Binder variants against 6-carboxy-5,6,7,8-tetrahydropterin synthase

A loop histidine, with a tyrosine and a valine next in the chain, marks this site on the bacterial enzyme 6-carboxy-5,6,7,8-tetrahydropterin synthase. Facing it is a helical minibinder of 91 residues. Every structure and binding outcome here comes from prediction, and none has been measured.

Target sequence: MEEIELSKTFGFEAAHFLPNVPEGHKCKRMHGHSFRFAVYLKGEIDPHTGWIMDFGELKSIVKPILDEHLDHYVLNDVPGLENPTSENIAVWLWNQLKPKLPLLDKITLYETCTSSCVYRGPKK

Starting binder: GRRADELAERTVEAIREAAESGDREAVRDLKELLRLMFRSPDFFVALAEELYENGPPAAVRFARRFFRRFIESFADEEDRETAAEAYRRLR

The two are predicted to dock like this:
């Protein structure tokens, strides 16, 4: 009984602003951002196929969500992202992906090369 | 789609505000937004069309400084031709 963690990184570019930061904060103005995030699946190896999930299938589930809702949009106009901090984007992504990816274990959203947030789903 | 058109509308407003205020931080934020979003030829065309239809003269003049340099950055010849046509229509 082998358990494996898979991951795949995705990216998109979007505009956003943070409406609830203090006046004068640079993030209060609409600006562009290049977002990266990783999707982690955890599960047992299927003894017939030898994998947990096809990476192509994972891409085919994630990419449409990015293309339809996030990439080249103003995130603040996306229902549920009216305050689009990295934390809220990670939670939003989880909520979109978990129903389609039952093995989803965590999402890491990269704010910068050196900073990120990790969301593991709602408390159990 | 419709949300991409909404980005273009909001971007015209951001261009107008930067052009009127002269705020260095607003101009810098706008330049970075354009640099990132112009990776998409569809957005380039949508923004040019929105400026053509509804852009105040100051916003159009301000935006023209950035448009031409990005046409050559599109790898696909059809994308370059489409962007060039949109740019030529901009007044």

Each round mutates the parent sequence, meaning the best design so far.

Is binding lost with tyrosine in place of Asp23, a binder loop residue that forms a salt bridge with the target's Arg29? Yes, predicted binding declines sharply, and the parent sequence stays. No reliable pose emerges. The lost charge, the added bulk or a reshaped loop could be responsible.

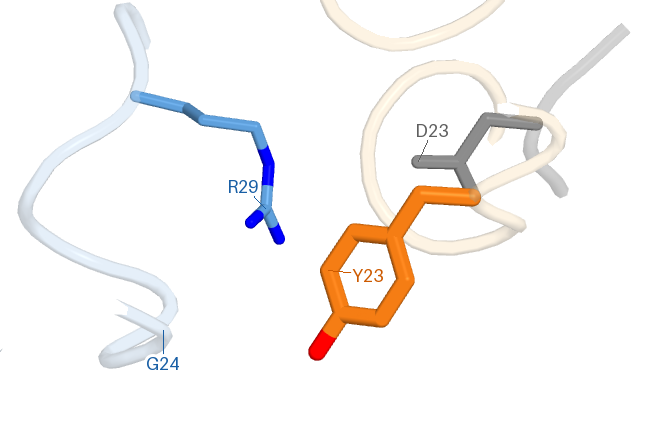
Tyrosine (orange) in place of Asp23 (gray), with the target's Gly24 and Arg29 (blue). Throughout, dashed lines are the polar contacts of just the one model drawn; the text follows the consensus of the predictions, so the two can differ.

The binder's Met37, in helix 2, rests against target residues Glu13, Ala14 and His72, with a backbone hydrogen bond to the histidine. Will the target be bound less tightly with alanine in its place? Yes, far less tightly in the prediction, so methionine stays. The docking becomes uncertain, perhaps because a methyl group leaves a gap.

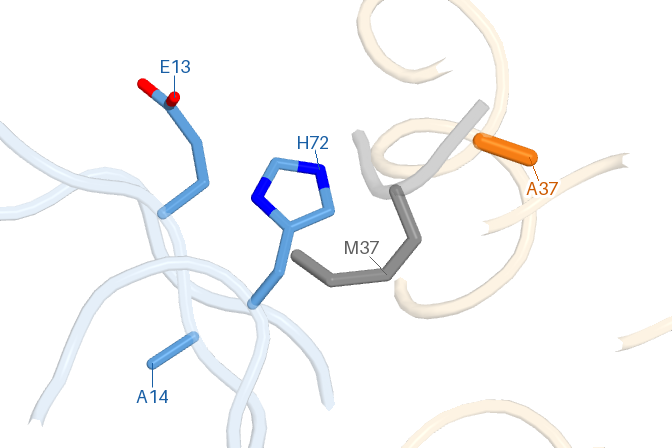
Alanine in place of Met37, laid onto the parent's pose, with target Glu13, Ala14 and His72.

Would you expect phenylalanine in place of Leu36, which lies in helix 2 against the target's Glu13, Gly32 and His33, to help engagement? No, it is predicted to hinder it severely and is dropped. The binder finds no convincing position, suggesting that the ring fits poorly against these strands.

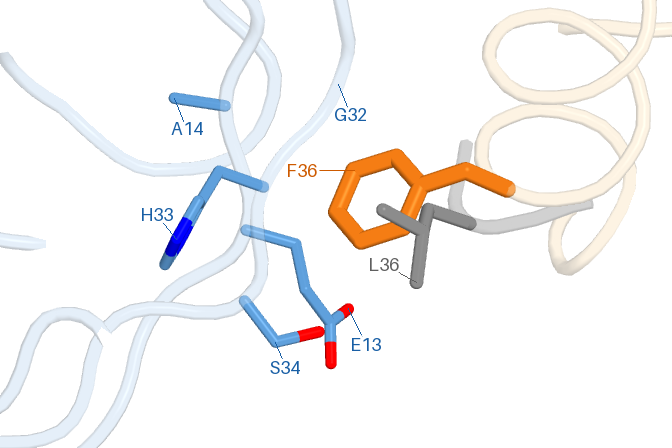
Phenylalanine in place of Leu36, with target Glu13, Ala14, Gly32, His33 and Ser34.

Does tryptophan in place of Asp23, the loop partner of the target's Arg29, help or hurt? It hurts predicted binding badly, and aspartate remains. Again there is no dependable complex. Like tyrosine, tryptophan adds bulk while removing charge, so the two effects cannot be separated.

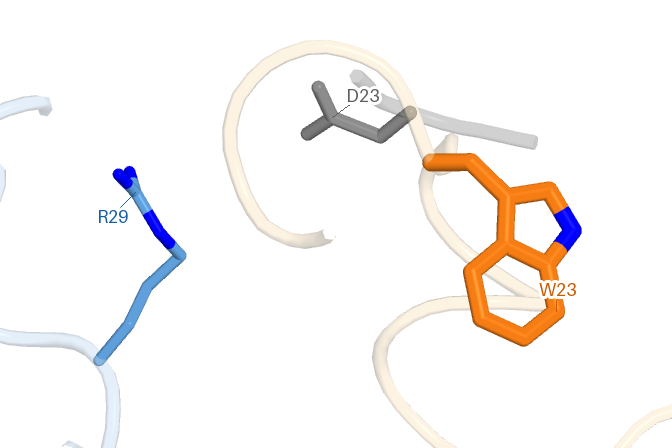
Tryptophan in place of Asp23, with target Arg29.

What verdict describes the consequence of tyrosine in place of Ser40, a binder loop residue touching the target's His72? Decline. The predicted loss is clear, though milder than the earlier ones, and serine stays. The pose is unresolved, possibly because the ring crowds the histidine.

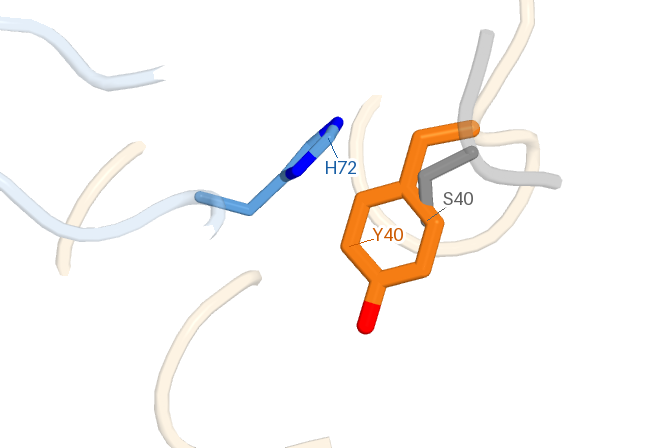
Tyrosine in place of Ser40, with target His72.

In binder helix 1, Glu6 sits near the target's Asp77, another negative charge. With proline in its place, does the variant bind more tightly than the parent sequence? No, about as tightly in the model, and it is not adopted. Proline makes no lasting target contact, while binder Arg3 stops touching target Tyr73, and target Arg29 loses its bridge to Asp23 and its packing with Asp29. Relief from repulsion may offset these losses and proline's strain on a helix.

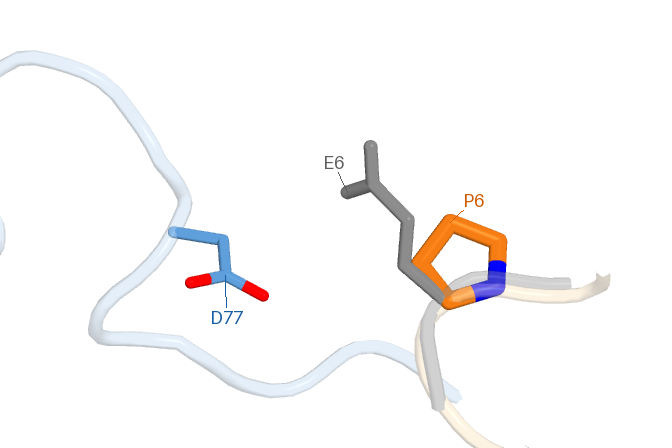
Proline in place of Glu6, with target Asp77.

Is binding lost with glutamine in place of Met37, which nestles against the target's Glu13, Ala14 and His72? Yes, modelled binding falls steeply, and the parent sequence stands. No trustworthy pose remains. Glutamine has roughly methionine's length, so together with the alanine result this suggests a need for both reach and nonpolar character.

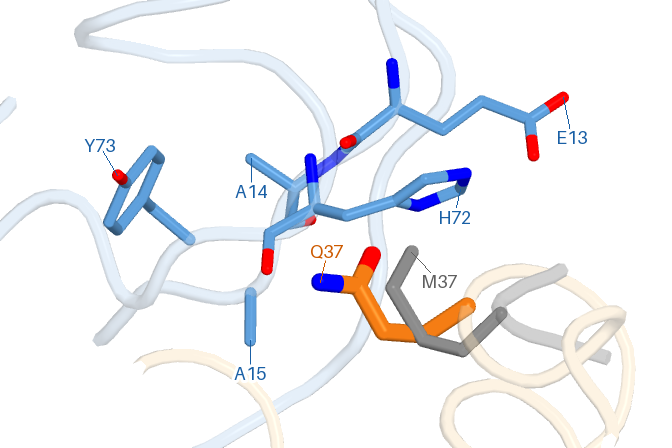
Glutamine in place of Met37, with target Glu13, Ala14, Ala15, His72 and Tyr73.

The next round puts alanine in place of Leu36, which contacts the target's Glu13, Gly32 and His33, and aspartate in place of Ser40, which contacts its His72. Will the target be bound less tightly? Yes, much less tightly by prediction, and neither mutation is kept. The binder cannot be placed with confidence. Lost packing or the new charge could each be to blame.

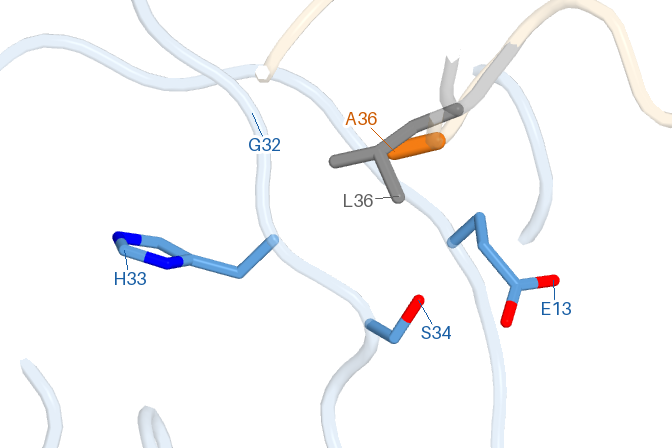
Alanine in place of Leu36, with target Glu13, Gly32, His33 and Ser34.

The binder's Asp29, in helix 2, leans on the target's Arg29 and pairs with its charge. Would you expect tyrosine in its place to help? No, it is expected to hinder engagement greatly and is set aside. There is no settled pose, plausibly because a bulky neutral ring cannot stand in for a compact polar group.

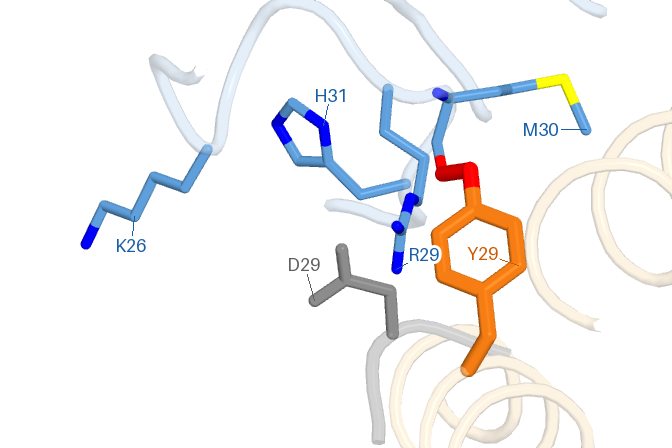
Tyrosine in place of Asp29, with target Lys26, Arg29, Met30 and His31.

Binder Arg3, in helix 1, hydrogen bonds to the target's His69 and touches its Tyr73, while binder Asp23 pairs with target Arg29. Does tryptophan in place of Arg3, with alanine in place of Asp23, help or hurt? The pair hurts predicted binding heavily and is discarded. With no reliable structure, the cost cannot be assigned to either lost polar contact.

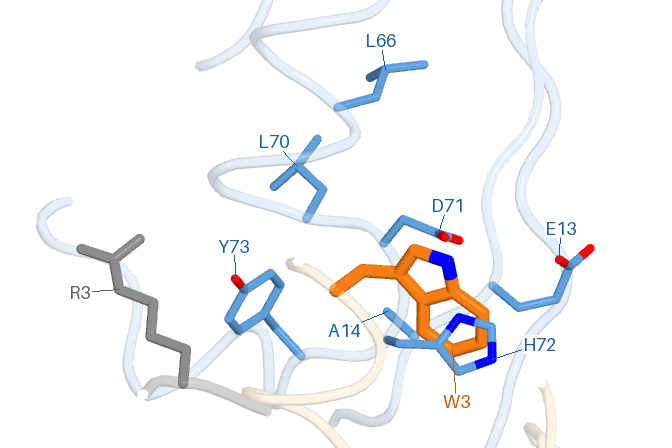
Tryptophan in place of Arg3, laid onto the parent's pose, with target Glu13, Ala14, Leu66, Leu70, Asp71, His72 and Tyr73.

In helix 2, Ala26 grazes the target's Arg29, and Met37 meets its Glu13, Ala14 and His72. What follows from phenylalanine in place of Ala26 with glutamine in place of Met37? Decline, as predicted, so both are dropped. The loss is smaller than with glutamine alone, hinting that phenylalanine compensates, but the pose is too uncertain to show how.

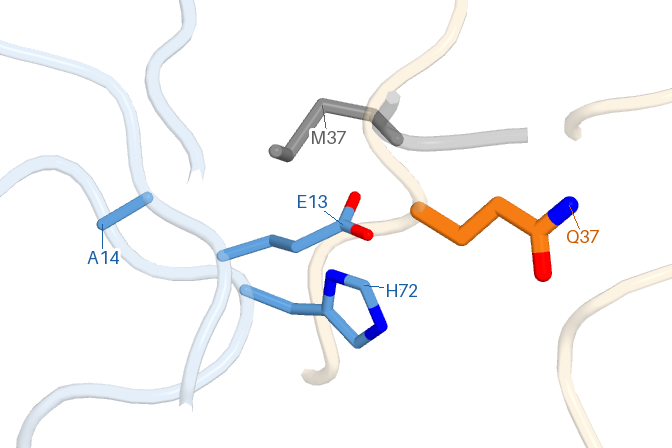
Glutamine in place of Met37, with target Glu13, Ala14 and His72.

With arginine in place of Glu6, the acid near the target's Asp77, does the variant bind more tightly than the parent sequence? Yes, it is predicted to, and it becomes the new parent. Arg6 forms a salt bridge with Asp77, probably turning repulsion into attraction, whereas proline only removes the charge. Binder Arg39 also settles against target Glu13. Asp23 loses its bridge to target Arg29, so that bridge alone is unlikely to explain the earlier losses at position 23.

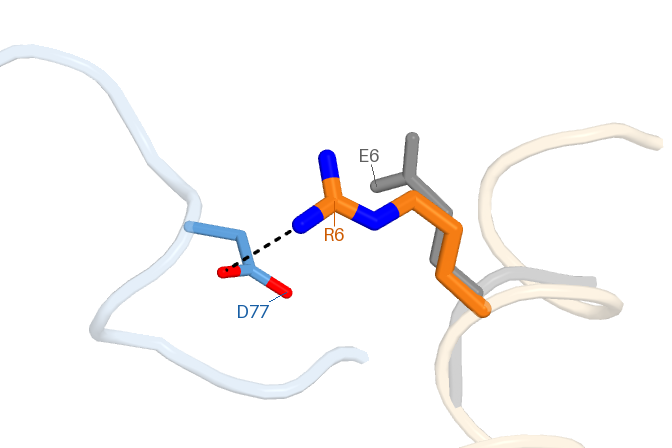
Arginine in place of Glu6, with target Asp77.

In helix 1, Ala4 brushes the target's Tyr73, while Arg10 lies on its Met30 and Val74 and bridges to its Asp77. Is binding lost with leucine in place of Ala4 and lysine in place of Arg10? No, predicted binding is gained, and both are carried forward. Leu4 reaches target His72, and Lys10 keeps the packing without the bridge. Binder Arg3 now touches His72 and hydrogen bonds to the backbone of target Asp71. Added packing may explain the gain, though neither mutation is tested alone.

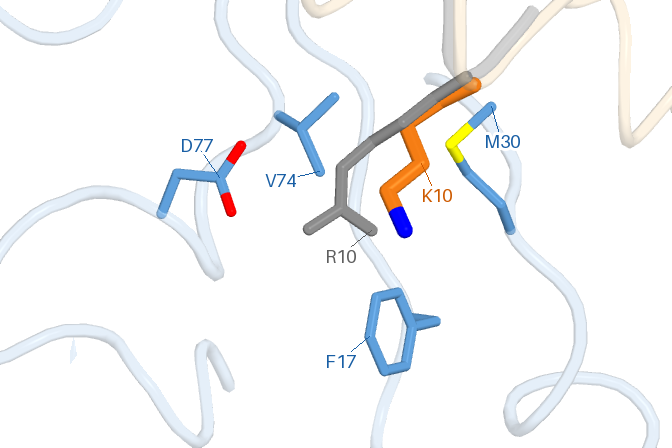
Lysine in place of Arg10, with target Phe17, Met30, Val74 and Asp77.

Will the target be bound less tightly with alanine in place of Leu30, a helix 2 residue that makes no consistent contact with it? No, more tightly in the model, and this becomes the parent sequence. Ala30 makes no consistent contact either, so the effect looks indirect, perhaps a shift of the helix. Binder Glu25 now bridges to target Arg29, Asp29 presses against that arginine, and Glu32 meets target Gly32. Meanwhile Leu4, Lys10 and Ala26 lose touch with the target's His72, Val74 and Arg29, respectively.

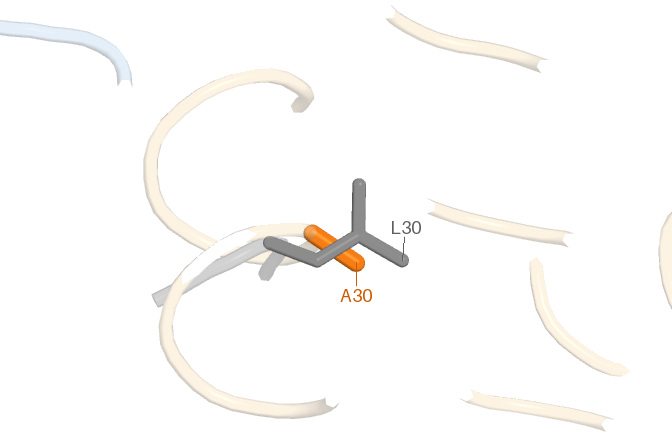
Alanine in place of Leu30, with no target residue near enough to draw.

Would you expect aspartate in place of Glu25, the helix 2 residue lying along the target's Arg29 in a salt bridge, to help? No, predicted engagement seems unaffected, and glutamate stays. The shorter acid only skims the arginine, while binder Leu4 regains target His72. This bridge appears dispensable, or its loss is offset.

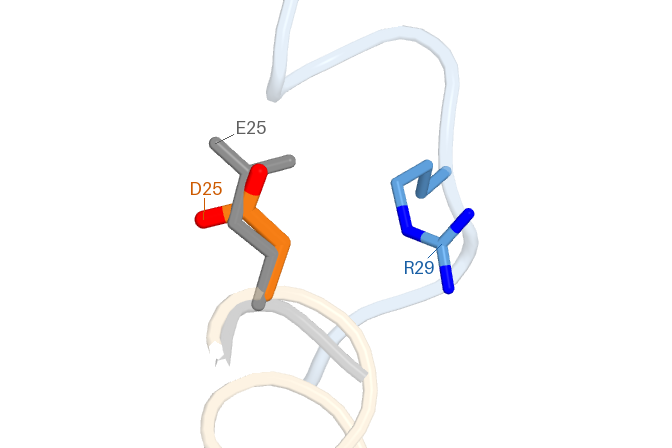
Aspartate in place of Glu25, with target Arg29.

Does glutamine in place of the binder's Asp29, which both touches and bridges to the target's Arg29, help or hurt? Neither, by prediction, so the parent sequence is unchanged. Gln29 hydrogen bonds to the target's Arg29 and Lys26 backbone and rests on its Arg29 and His31. Binder Ala26 regains the arginine, and Glu25 trades its salt bridge for contact with Lys26. Hydrogen bonding seems able to replace charge here.

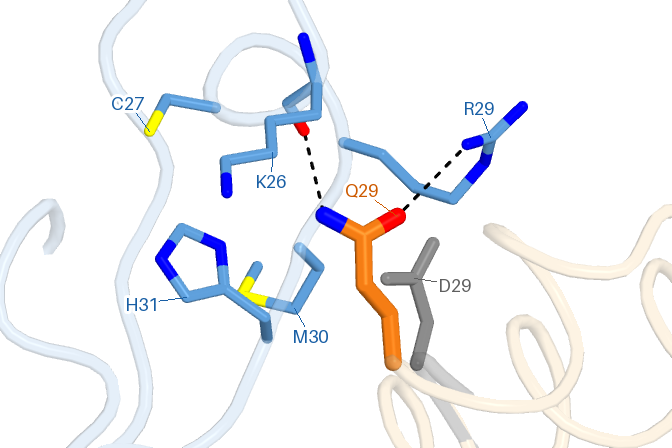
Glutamine in place of Asp29, with target Lys26, Cys27, Arg29, Met30 and His31.

In helix 2, Glu25 pairs with the target's Arg29, and Leu33 sits among its Ala15, Met30, His31 and Gly32. What word sums up glutamine in place of Glu25 with alanine in place of Leu33? Decline, and a large predicted one, so neither is kept. No credible pose survives. Since the Glu25 bridge is lost harmlessly in other variants, the missing leucine is the likelier cause, though this round does not isolate it.

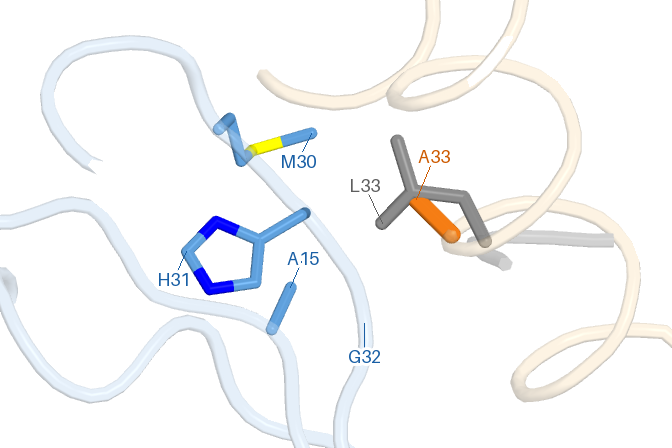
Alanine in place of Leu33, with target Ala15, Met30, His31 and Gly32.

The best design carries Leu4, Arg6, Lys10 and Ala30. It is predicted to bind far better than the start, with a confidently modelled interface.

Final binder: GRRLDRLAEKTVEAIREAAESGDREAVRDAKELLRLMFRSPDFFVALAEELYENGPPAAVRFARRFFRRFIESFADEEDRETAAEAYRRLR

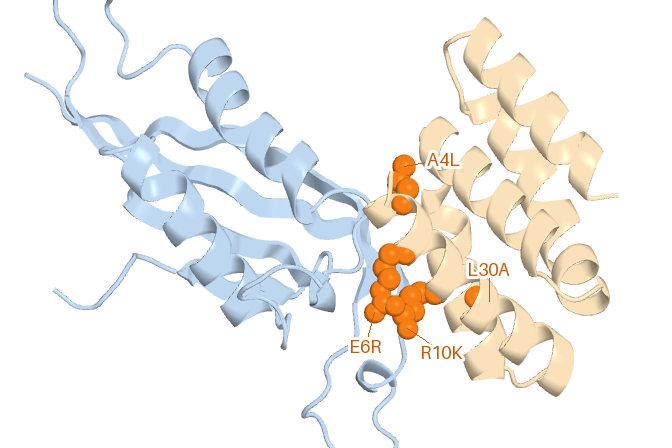
The final complex, with the target pale blue, the binder pale orange and side chains that differ from the start as orange spheres.

So what does this target want from a binder? The predictions favor a positive side chain at binder position 6, opposite target Asp77, and leucines at 33 and 36 against the target's strands. Binder Leu7, never varied, covers target His72 and Val74. Methionine is preferred at 37 over alanine or glutamine, although it is not among the final contacts. Facing target Arg29, either acid serves at binder position 25, and aspartate or glutamine at 29. Alanine beats leucine at 30, and Leu4 and Lys10 are favored as a pair. The predictions argue against an acid at 6, against aromatic rings at 23, 29, 36 or 40 and, less certainly, against trimming Leu33 or Leu36 to alanine.